# Mutating a nanobody against a Sphingomonas glyoxalase

The target is a glyoxalase from Sphingomonas sp. Leaf22. The site spans several beta strands and their neighbouring loops, with a mix of aromatic, aliphatic and charged side chains.

Target sequence: MLSHVTVGVNDVEQARRFYGPILDVLGLKPRFADAAWAGWQPPAGDRPLFIVTRPFDGGEAAVGNGQMIALLADKRATVDRCHALAMQLGGTDAGQPGVRPHYHPDYYGAYFRDPDGNKLCVCCHLPE

Starting nanobody sequence: EVQLVESGGGLVQAGGSLRLSCVASGIDVDINGLAWYRQPPGNERDWVATIYGGNLVYADSVKGRFTVSRDNAKNTLYLQMNSLEPEDTATYYCWDPLNGIWGQGTLVTVSS

Folding the sequences together gives this model.
């Protein structure tokens, strides 16, 4: 079980402007925010948290090769909305919303990078 | 299991100084990110300052007047408040965002 995930960012306020609307569509609620980090929690329950943070050592954030966080959506329209928001809010496309049958027949996912280059996925596994 | 206990609040004249303490248990203040918040009467809680590893950040309203420090041996976070103004009147809280734990708060009243 995940307690939390962290995404390294260099400007927390910029990251909040990017992630806030996207995570809101996914039903996550703000838990804390300041100039060093910001976190969102599930609509019910305490964990897991999604956290954007300056690195613990105070240095610059760097993207790890092969790192990606995939967030669950309840329906395909939510996947589309999150990707569209990511494009509007300064993200970079890393895979348009669509079915990817080699994963399984119902997989519908979209991929994007945040302004610091961190790769994200929003996906739905339910048939439609 | 995680506890935060604030102390050091009181009545102080404008221009004065006060040091608040937050004694932590169940976490290490040198590793865990902790913050000071304050709640002015009739208002929402406002962020004041955060210490998190090599990150030490302050709200614009307190920069240059407030200083956060810690004493790892006593597992205690401090807020040194200088040049206090009546607008600094609030209940001050210690906050552990990762565990979702607030202290009970300590009242600071700055008289004009």
């Amino acid at each position: 079980m995940l307690s939390h995930v962290t995404v390294g960012v260099n400007d927390v306020e910029q990251a909040r402007r990017f992630y806030g609307p996207i995570l809101d569509v996914l039903g996550l609620k703000p838990r804390f925010a300041d100039a060093a980090w910001a976190g969102w929690q599930p609509p019910a329950g305490d964990r897991p948290l999604f956290i954007v943070t300056r690195p613990f050592d105070g240095g610059e954030a760097a993207v790890g090769n092969g790192q990606m966080i995939a967030l669950l959506a309840d329906k395909r329209a939510t996947v589309d909305r999150c990707h569209a928001l990511a494009m509007q809010l300064g993200g970079t496309d890393a895979g348009q919303p669509g079915v990817r049958p080699h994963y399984h027949p119902d997989y519908y996912g979209a991929y994007f990078r945040d302004p610091d280059g961190n790769k994200l996925c929003v996906c739905c596994h339910l048939p439609e | 299991e995680v506890q935060l206990v604030e102390s050091g609040g009181g009545l102080v004249q404008a221009g004065g100084s006060l040091r608040l303490s937050c004694v932590a248990s169940g976490i290490d203040v040198d590793i865990n990110g902790l913050a000071w918040y304050r709640q002015p009467p009739g208002n929402e809680r406002d962020w004041v300052a955060t210490i998190y590893g090599g990150n030490l950040v302050y709200a614009d309203s307190v920069k240059g007047r407030f200083t956060v420090s810690r004493d790892n041996a006593k597992n205690t976070l401090y807020l040194q408040m200088n040049s206090l103004e009546p607008e600094d009147t609030a209940t001050y809280y210690c906050w552990d965002p990762l565990n979702g734990i607030w202290g009970q708060g300590t009242l600071v009243t700055v008289s004009s």

All structures and binding outcomes here come from computation, and none has been measured. Numbering runs sequentially along each chain, without an antibody scheme. Each candidate mutates the running best, initially the starting nanobody, whose binding loops are CDR1, CDR2 and CDR3.

## Y52S + N55F

What do serine and phenylalanine do in CDR2?

The candidate is predicted to bind far worse, with no reliable placement on the target. Binder Tyr52 lies against target Trp37 and Phe56, while binder Asn55 hydrogen-bonds to target Arg54 and the Pro55 backbone. Serine probably cannot fill the first role, and phenylalanine has no polar group for the second.

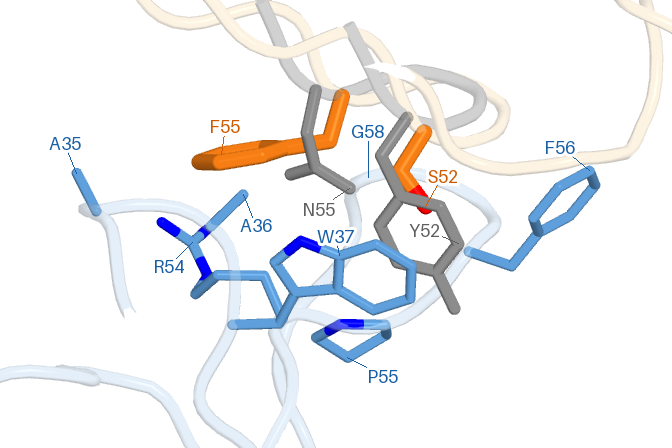
Y52S + N55F near target Trp37, Arg54 and Phe56, with old side chains gray, new ones orange and target residues blue. In every panel, a dashed line is a polar contact in that particular model; the text counts only contacts that most of the models share.

## G54K + L98I

How does lysine in CDR2 fare with isoleucine in CDR3?

This pair is predicted to bind better and becomes the running best. Binder Lys54 keeps the backbone hydrogen bond to target Phe56 and adds packing against target Asp57, whose charge may suit it. Binder Ile98 retains backbone bonds to target Arg31 and Arg47, but rests on target Trp37 instead of His4. Either mutation could supply the gain.

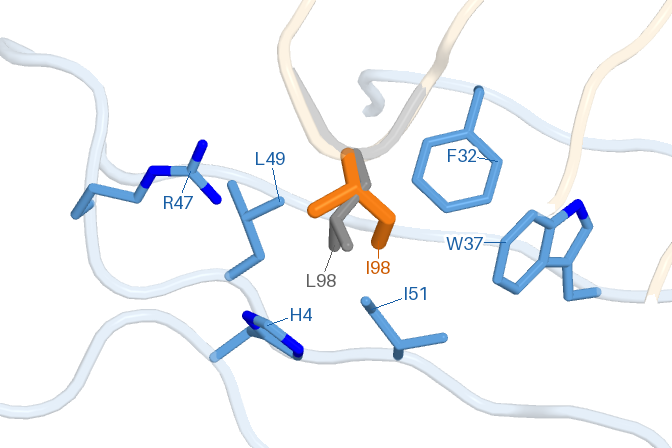
L98I beside target His4, Trp37 and Arg47.

## N55I + G100T

What follows from isoleucine in CDR2 and threonine in CDR3?

Predicted binding is worse. Binder Ile55 touches target Ala36, Arg54 and Gly58 but loses asparagine's hydrogen bonds. That loss may outweigh the new hydrogen bond from binder Thr100 to target Arg31.

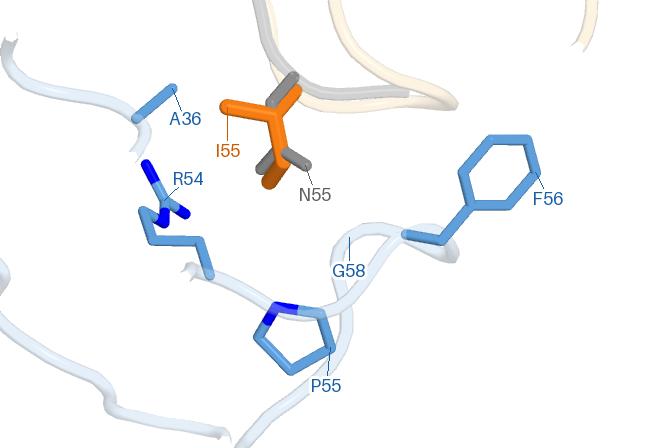
N55I among target Ala36, Arg54, Pro55 and Gly58.

## K54W + I98W

What if CDR2 and CDR3 each receive a tryptophan?

The nanobody is predicted to bind far worse, and its position becomes uncertain. The large rings may not fit where binder Lys54 meets target Asp57 or binder Ile98 meets target Trp37.

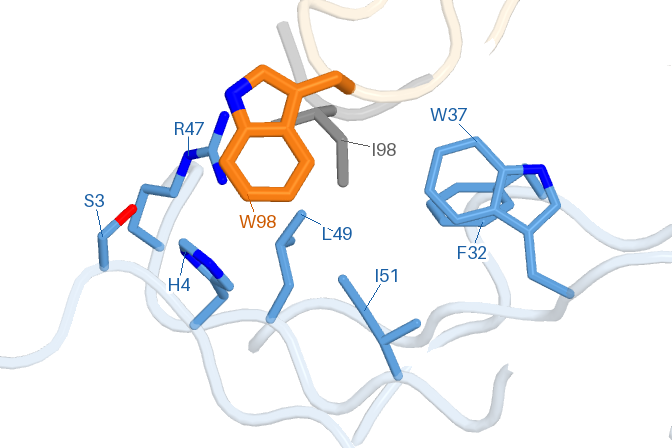
I98W near target His4, Phe32 and Trp37.

## V57L + I98L

How does leucine serve at these CDR2 and CDR3 positions?

The prediction is far worse binding. Binder Leu57 covers target Ala35 and Ala36 as valine does, while binder Leu98 shifts from target Trp37 back to His4. Side-chain shape may matter, but these modest contact changes do not explain so large a drop.

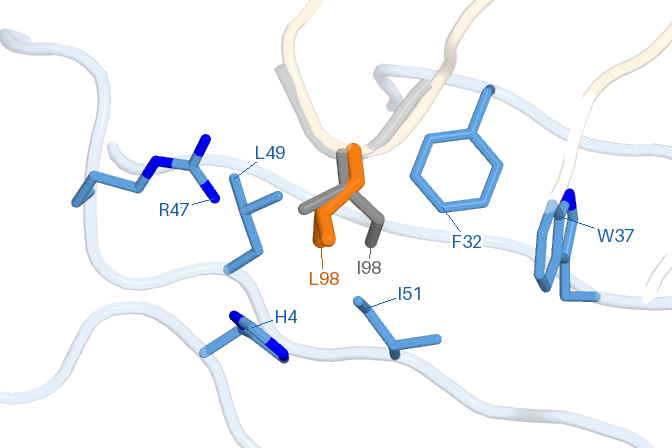
I98L beside target His4 and Trp37.

## I31P + G53T

What comes of proline in CDR1 and threonine in CDR2?

This candidate is predicted to bind far worse and has no dependable bound arrangement. Binder Ile31 and Gly53 only graze target Phe56, so altered loop shape or crowding is a likelier cause than lost contact.

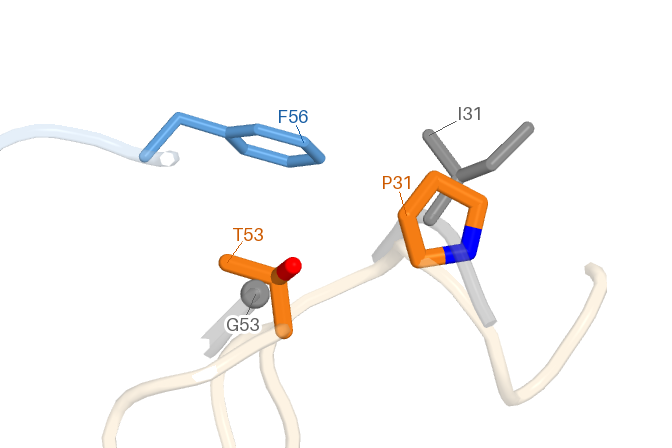
I31P + G53T near target Phe56.

## T50S + K54Q

How does CDR2 respond to serine and glutamine?

Binding is predicted to be worse. Binder Ser50 keeps the hydrogen bond to target Asp34 but loses threonine's packing there. Binder Gln54 preserves lysine's contacts, without a positive charge beside target Asp57. The missing methyl group, the missing charge or both may be responsible.

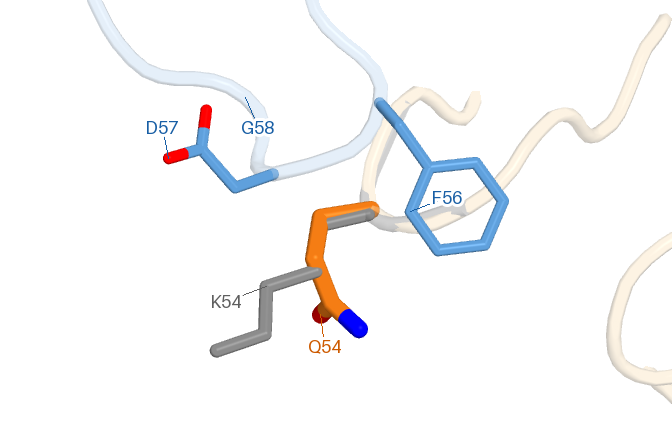
K54Q alongside target Phe56, Asp57 and Gly58.

## A35R + P97I

What happens with arginine in CDR1 and isoleucine in CDR3?

The pair is predicted to bind far worse, leaving no trustworthy complex. Binder Pro97 sits against target Phe32 and Trp37, and its backbone hydrogen-bonds to target Arg31. Removing its ring may loosen that arrangement. Binder Ala35 has no steady target contact, but arginine there could disturb the nanobody itself.

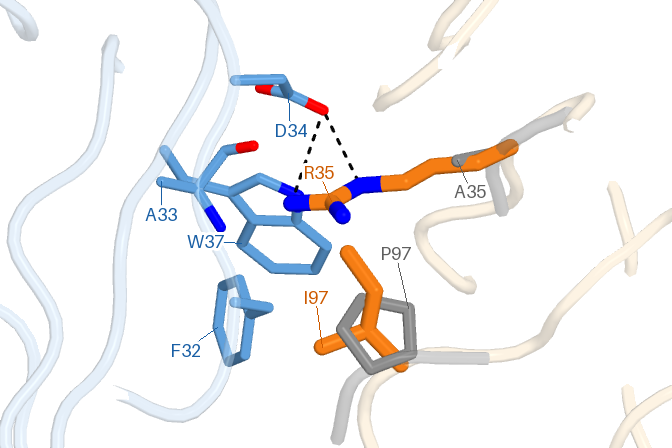
A35R + P97I with target Phe32, Asp34 and Trp37.

## Y52R + N99G

What do arginine in CDR2 and glycine in CDR3 change?

The candidate is predicted to bind better, so both mutations join the running best. Binder Arg52 maintains packing against target Trp37 and Phe56 and adds a hydrogen bond to target Thr53. Arginine plausibly suits this spot because its flat, charged tip can lie against rings while donating hydrogen bonds.

Binder Gly99, like asparagine, only brushes target Arg31 and Arg47, while binder Ile98 gains contact with target His4. The mutations' separate contributions are unknown.

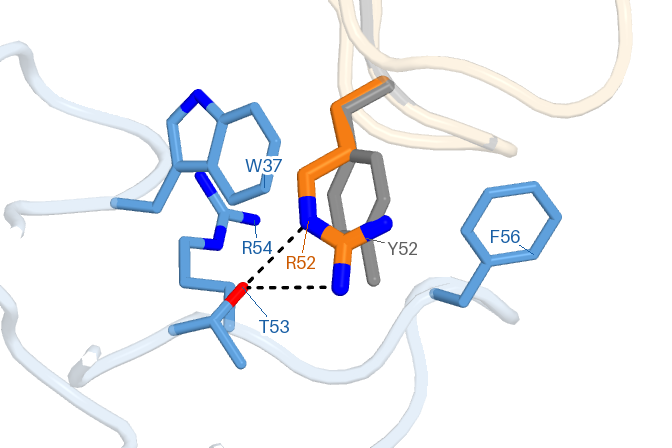
Y52R beside target Trp37, Thr53 and Phe56.

## G33E + G53Y

What if glycines in CDR1 and CDR2 become glutamate and tyrosine?

Far worse binding is predicted, with no clear docking position. Binder Gly33 lightly touches target Trp37, as binder Gly53 does target Phe56. There may be too little room for side chains beside these rings.

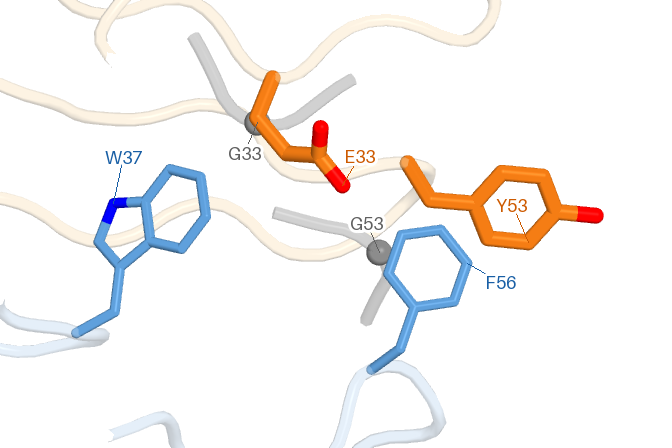
G33E + G53Y near target Trp37 and Phe56.

## W95M + G100W

How does CDR3 fare with methionine at 95 and tryptophan at 100?

The nanobody is predicted to bind worse. Binder Trp95 leans on target Phe32, whereas methionine makes no lasting target contact. Binder Trp100 adds packing against target Arg31, apparently without compensating.

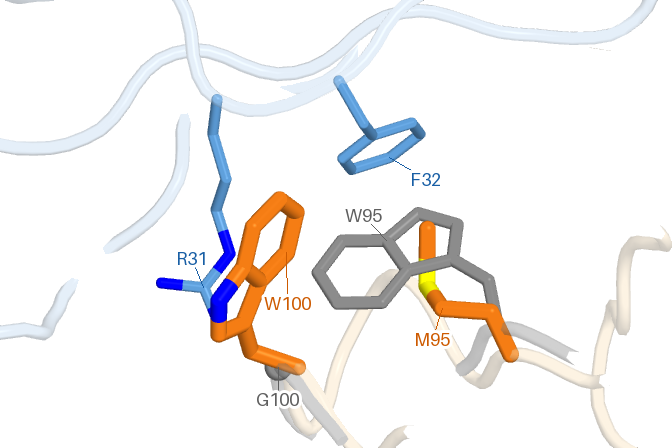
W95M + G100W beside target Arg31 and Phe32.

## R52I + K54H

What do isoleucine and histidine do in CDR2?

This version is predicted to bind far worse. Binder Ile52 still meets target Trp37 and Phe56 but loses the bond to target Thr53. The drop comes despite a new hydrogen bond from binder His54 to the target Asp57 backbone and new packing of binder Ile98 against target Ile51. Reduced positive charge in CDR2 may contribute.

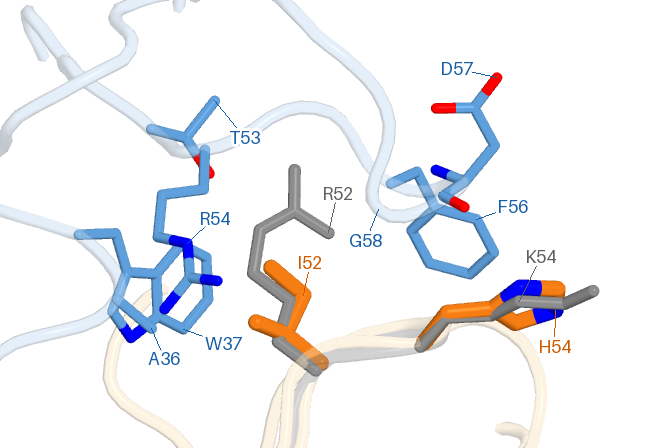
R52I + K54H among target Trp37, Thr53, Phe56 and Asp57.

## G53D + G100A

What follows when glycines in CDR2 and CDR3 become aspartate and alanine?

Predicted binding is far worse, and the complex is poorly defined. The glycines make only glancing contact, with target Phe56 and Arg31 respectively. Binder Asp53 might strain its loop or repel target Asp57.

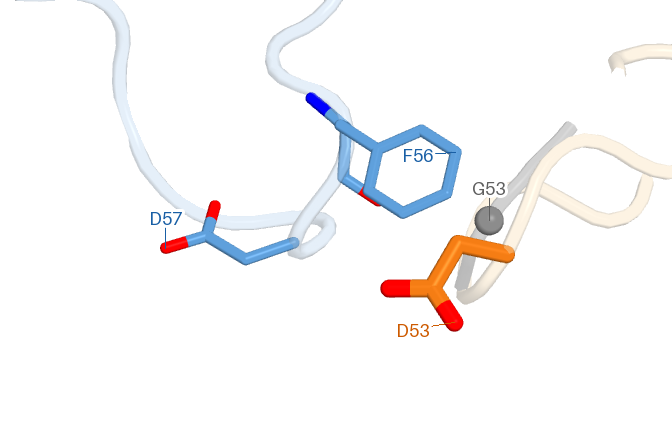
G53D near target Phe56 and Asp57.

## T50N + N55F

How do asparagine and phenylalanine combine in CDR2?

The combination is predicted to bind far worse and cannot be placed reliably. It alters hydrogen-bonding side chains at both positions: binder Thr50, facing target Asp34, and binder Asn55, facing target Arg54 and Pro55. Disrupting either could be costly.

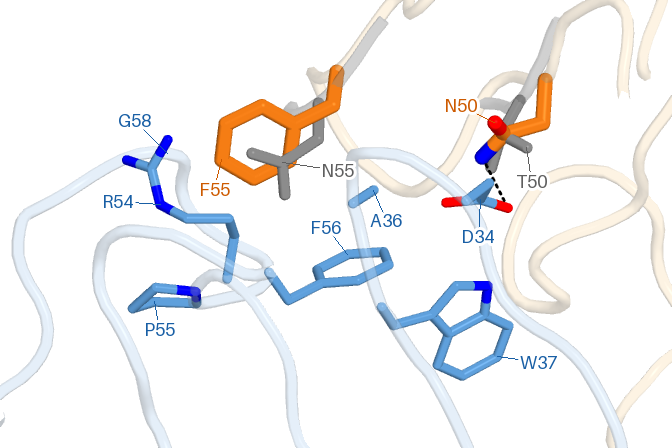
T50N + N55F with target Asp34, Arg54 and Pro55.

## G53D + V57T

What if CDR2 takes aspartate and threonine?

The candidate is predicted to bind far worse, without a settled orientation. Threonine introduces a hydroxyl where binder Val57 covers target Ala35 and Ala36, and aspartate may crowd the spot where binder Gly53 skims target Phe56.

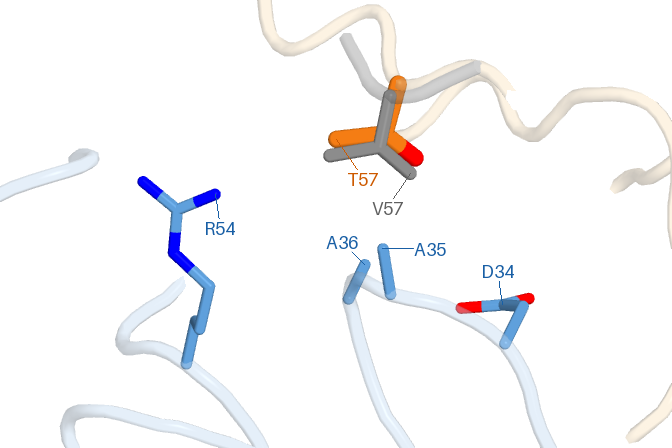
V57T near target Ala35 and Ala36.

## N55F + P97A

What comes of phenylalanine in CDR2 and alanine in CDR3?

Binding is predicted to be far worse, and no convincing complex forms. The binder loses both the Asn55 amide that bonds to target Arg54 and the Pro97 ring that meets target Phe32 and Trp37. Their costs cannot be separated.

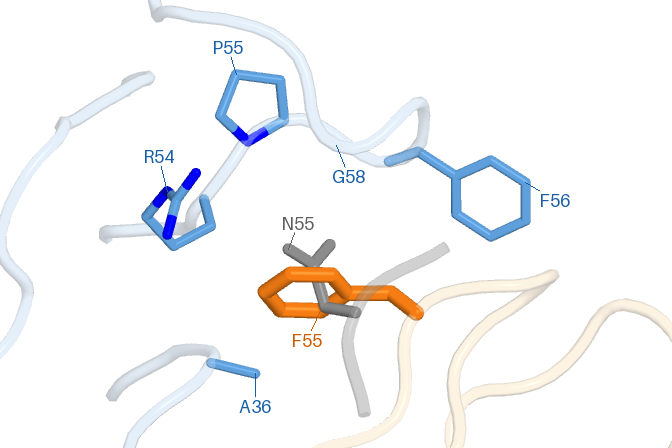
N55F beside target Arg54 and Pro55.

## V57F + P97F

How does phenylalanine serve in both CDR2 and CDR3?

This pair is predicted to bind far worse, with its placement in doubt. Binder Val57 already rests against target Ala35 and Ala36, and binder Pro97 against target Phe32 and Trp37, so larger groups may overfill either space.

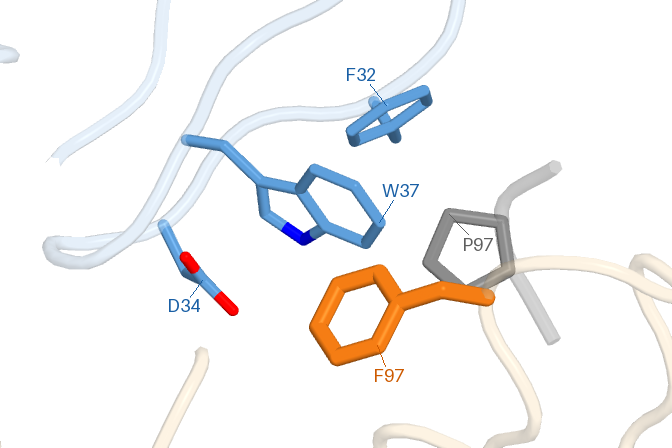
P97F near target Phe32, Asp34 and Trp37.

## V57T + G100N

What happens with threonine in CDR2 and asparagine in CDR3?

The nanobody is predicted to bind worse. Binder Thr57 still touches target Ala35 and Ala36, though its hydroxyl may suit them poorly, and binder Asn100 lies against target Arg31. Since V57T keeps a defined complex here, G53D is the likelier disruptor in their earlier pairing.

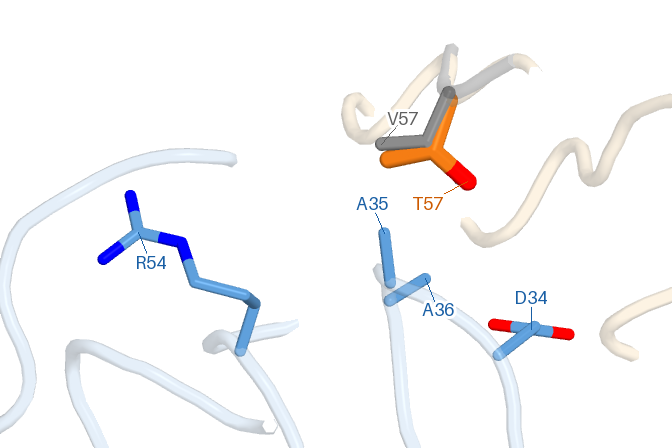
V57T alongside target Asp34, Ala35 and Ala36.

## N32D + G100R

What do aspartate in CDR1 and arginine in CDR3 change?

The candidate is predicted to bind better and becomes the running best. Binder Arg100 packs against target Arg31, despite their like charges, and forms a salt bridge with target Asp46. Threonine, tryptophan and asparagine also reach target Arg31 in candidates that fare worse, so the salt bridge is a plausible difference. Binder Asp32 gains faint contact with target Trp37 and Phe56 and may also contribute.

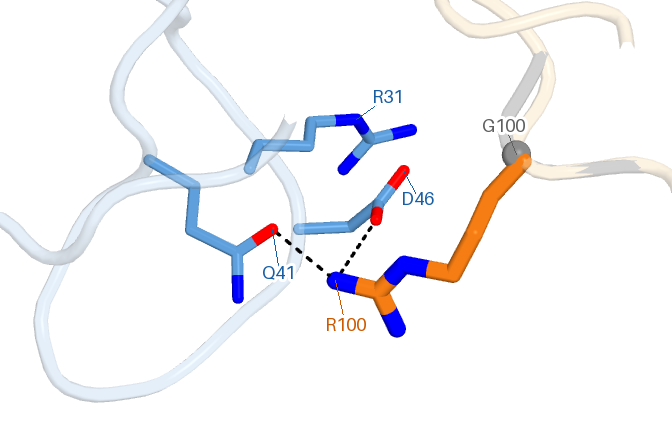
G100R with target Arg31, Gln41 and Asp46.

## N32D + Y52R + G54K + L98I + N99G + G100R

The overall best carries these mutations. It is predicted to bind far better than the start, with a confidently modelled interface.

Final sequence: EVQLVESGGGLVQAGGSLRLSCVASGIDVDIDGLAWYRQPPGNERDWVATIRGKNLVYADSVKGRFTVSRDNAKNTLYLQMNSLEPEDTATYYCWDPIGRIWGQGTLVTVSS

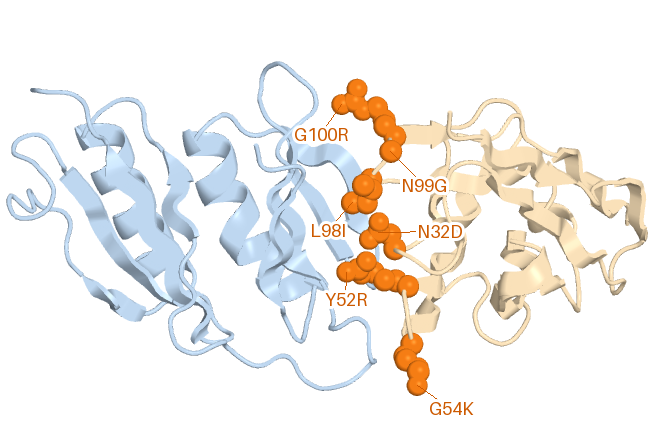
The final complex, with the target pale blue, the binder pale orange and side chains that differ from the start as orange spheres.

## What this target wants from a binder

In CDR2, the predictions favor packing combined with hydrogen bonds: binder Thr50 at target Asp34, binder Arg52 at target Trp37, Thr53 and Phe56, and binder Lys54 at target Phe56 and Asp57. Binder Asn55 supplies a polar amide for target Arg54 and Pro55. Compact, nonpolar binder Val57 covers target Ala35 and Ala36, while the untested framework Trp47 meets target Asp34 and Ala35.

In CDR3, they favor rigid Pro97 and branched Ile98 against the target's aromatic patch, with backbone bonds to its arginines. A long, positive side chain at binder position 100 reaches target Asp46.

The predictions argue against replacing binder Gly33, Gly53, Trp95 or Pro97, making position 55 hydrophobic, or putting aromatic rings at 54, 57 or 98. Because every candidate pairs its mutations, these single-position preferences remain inferences.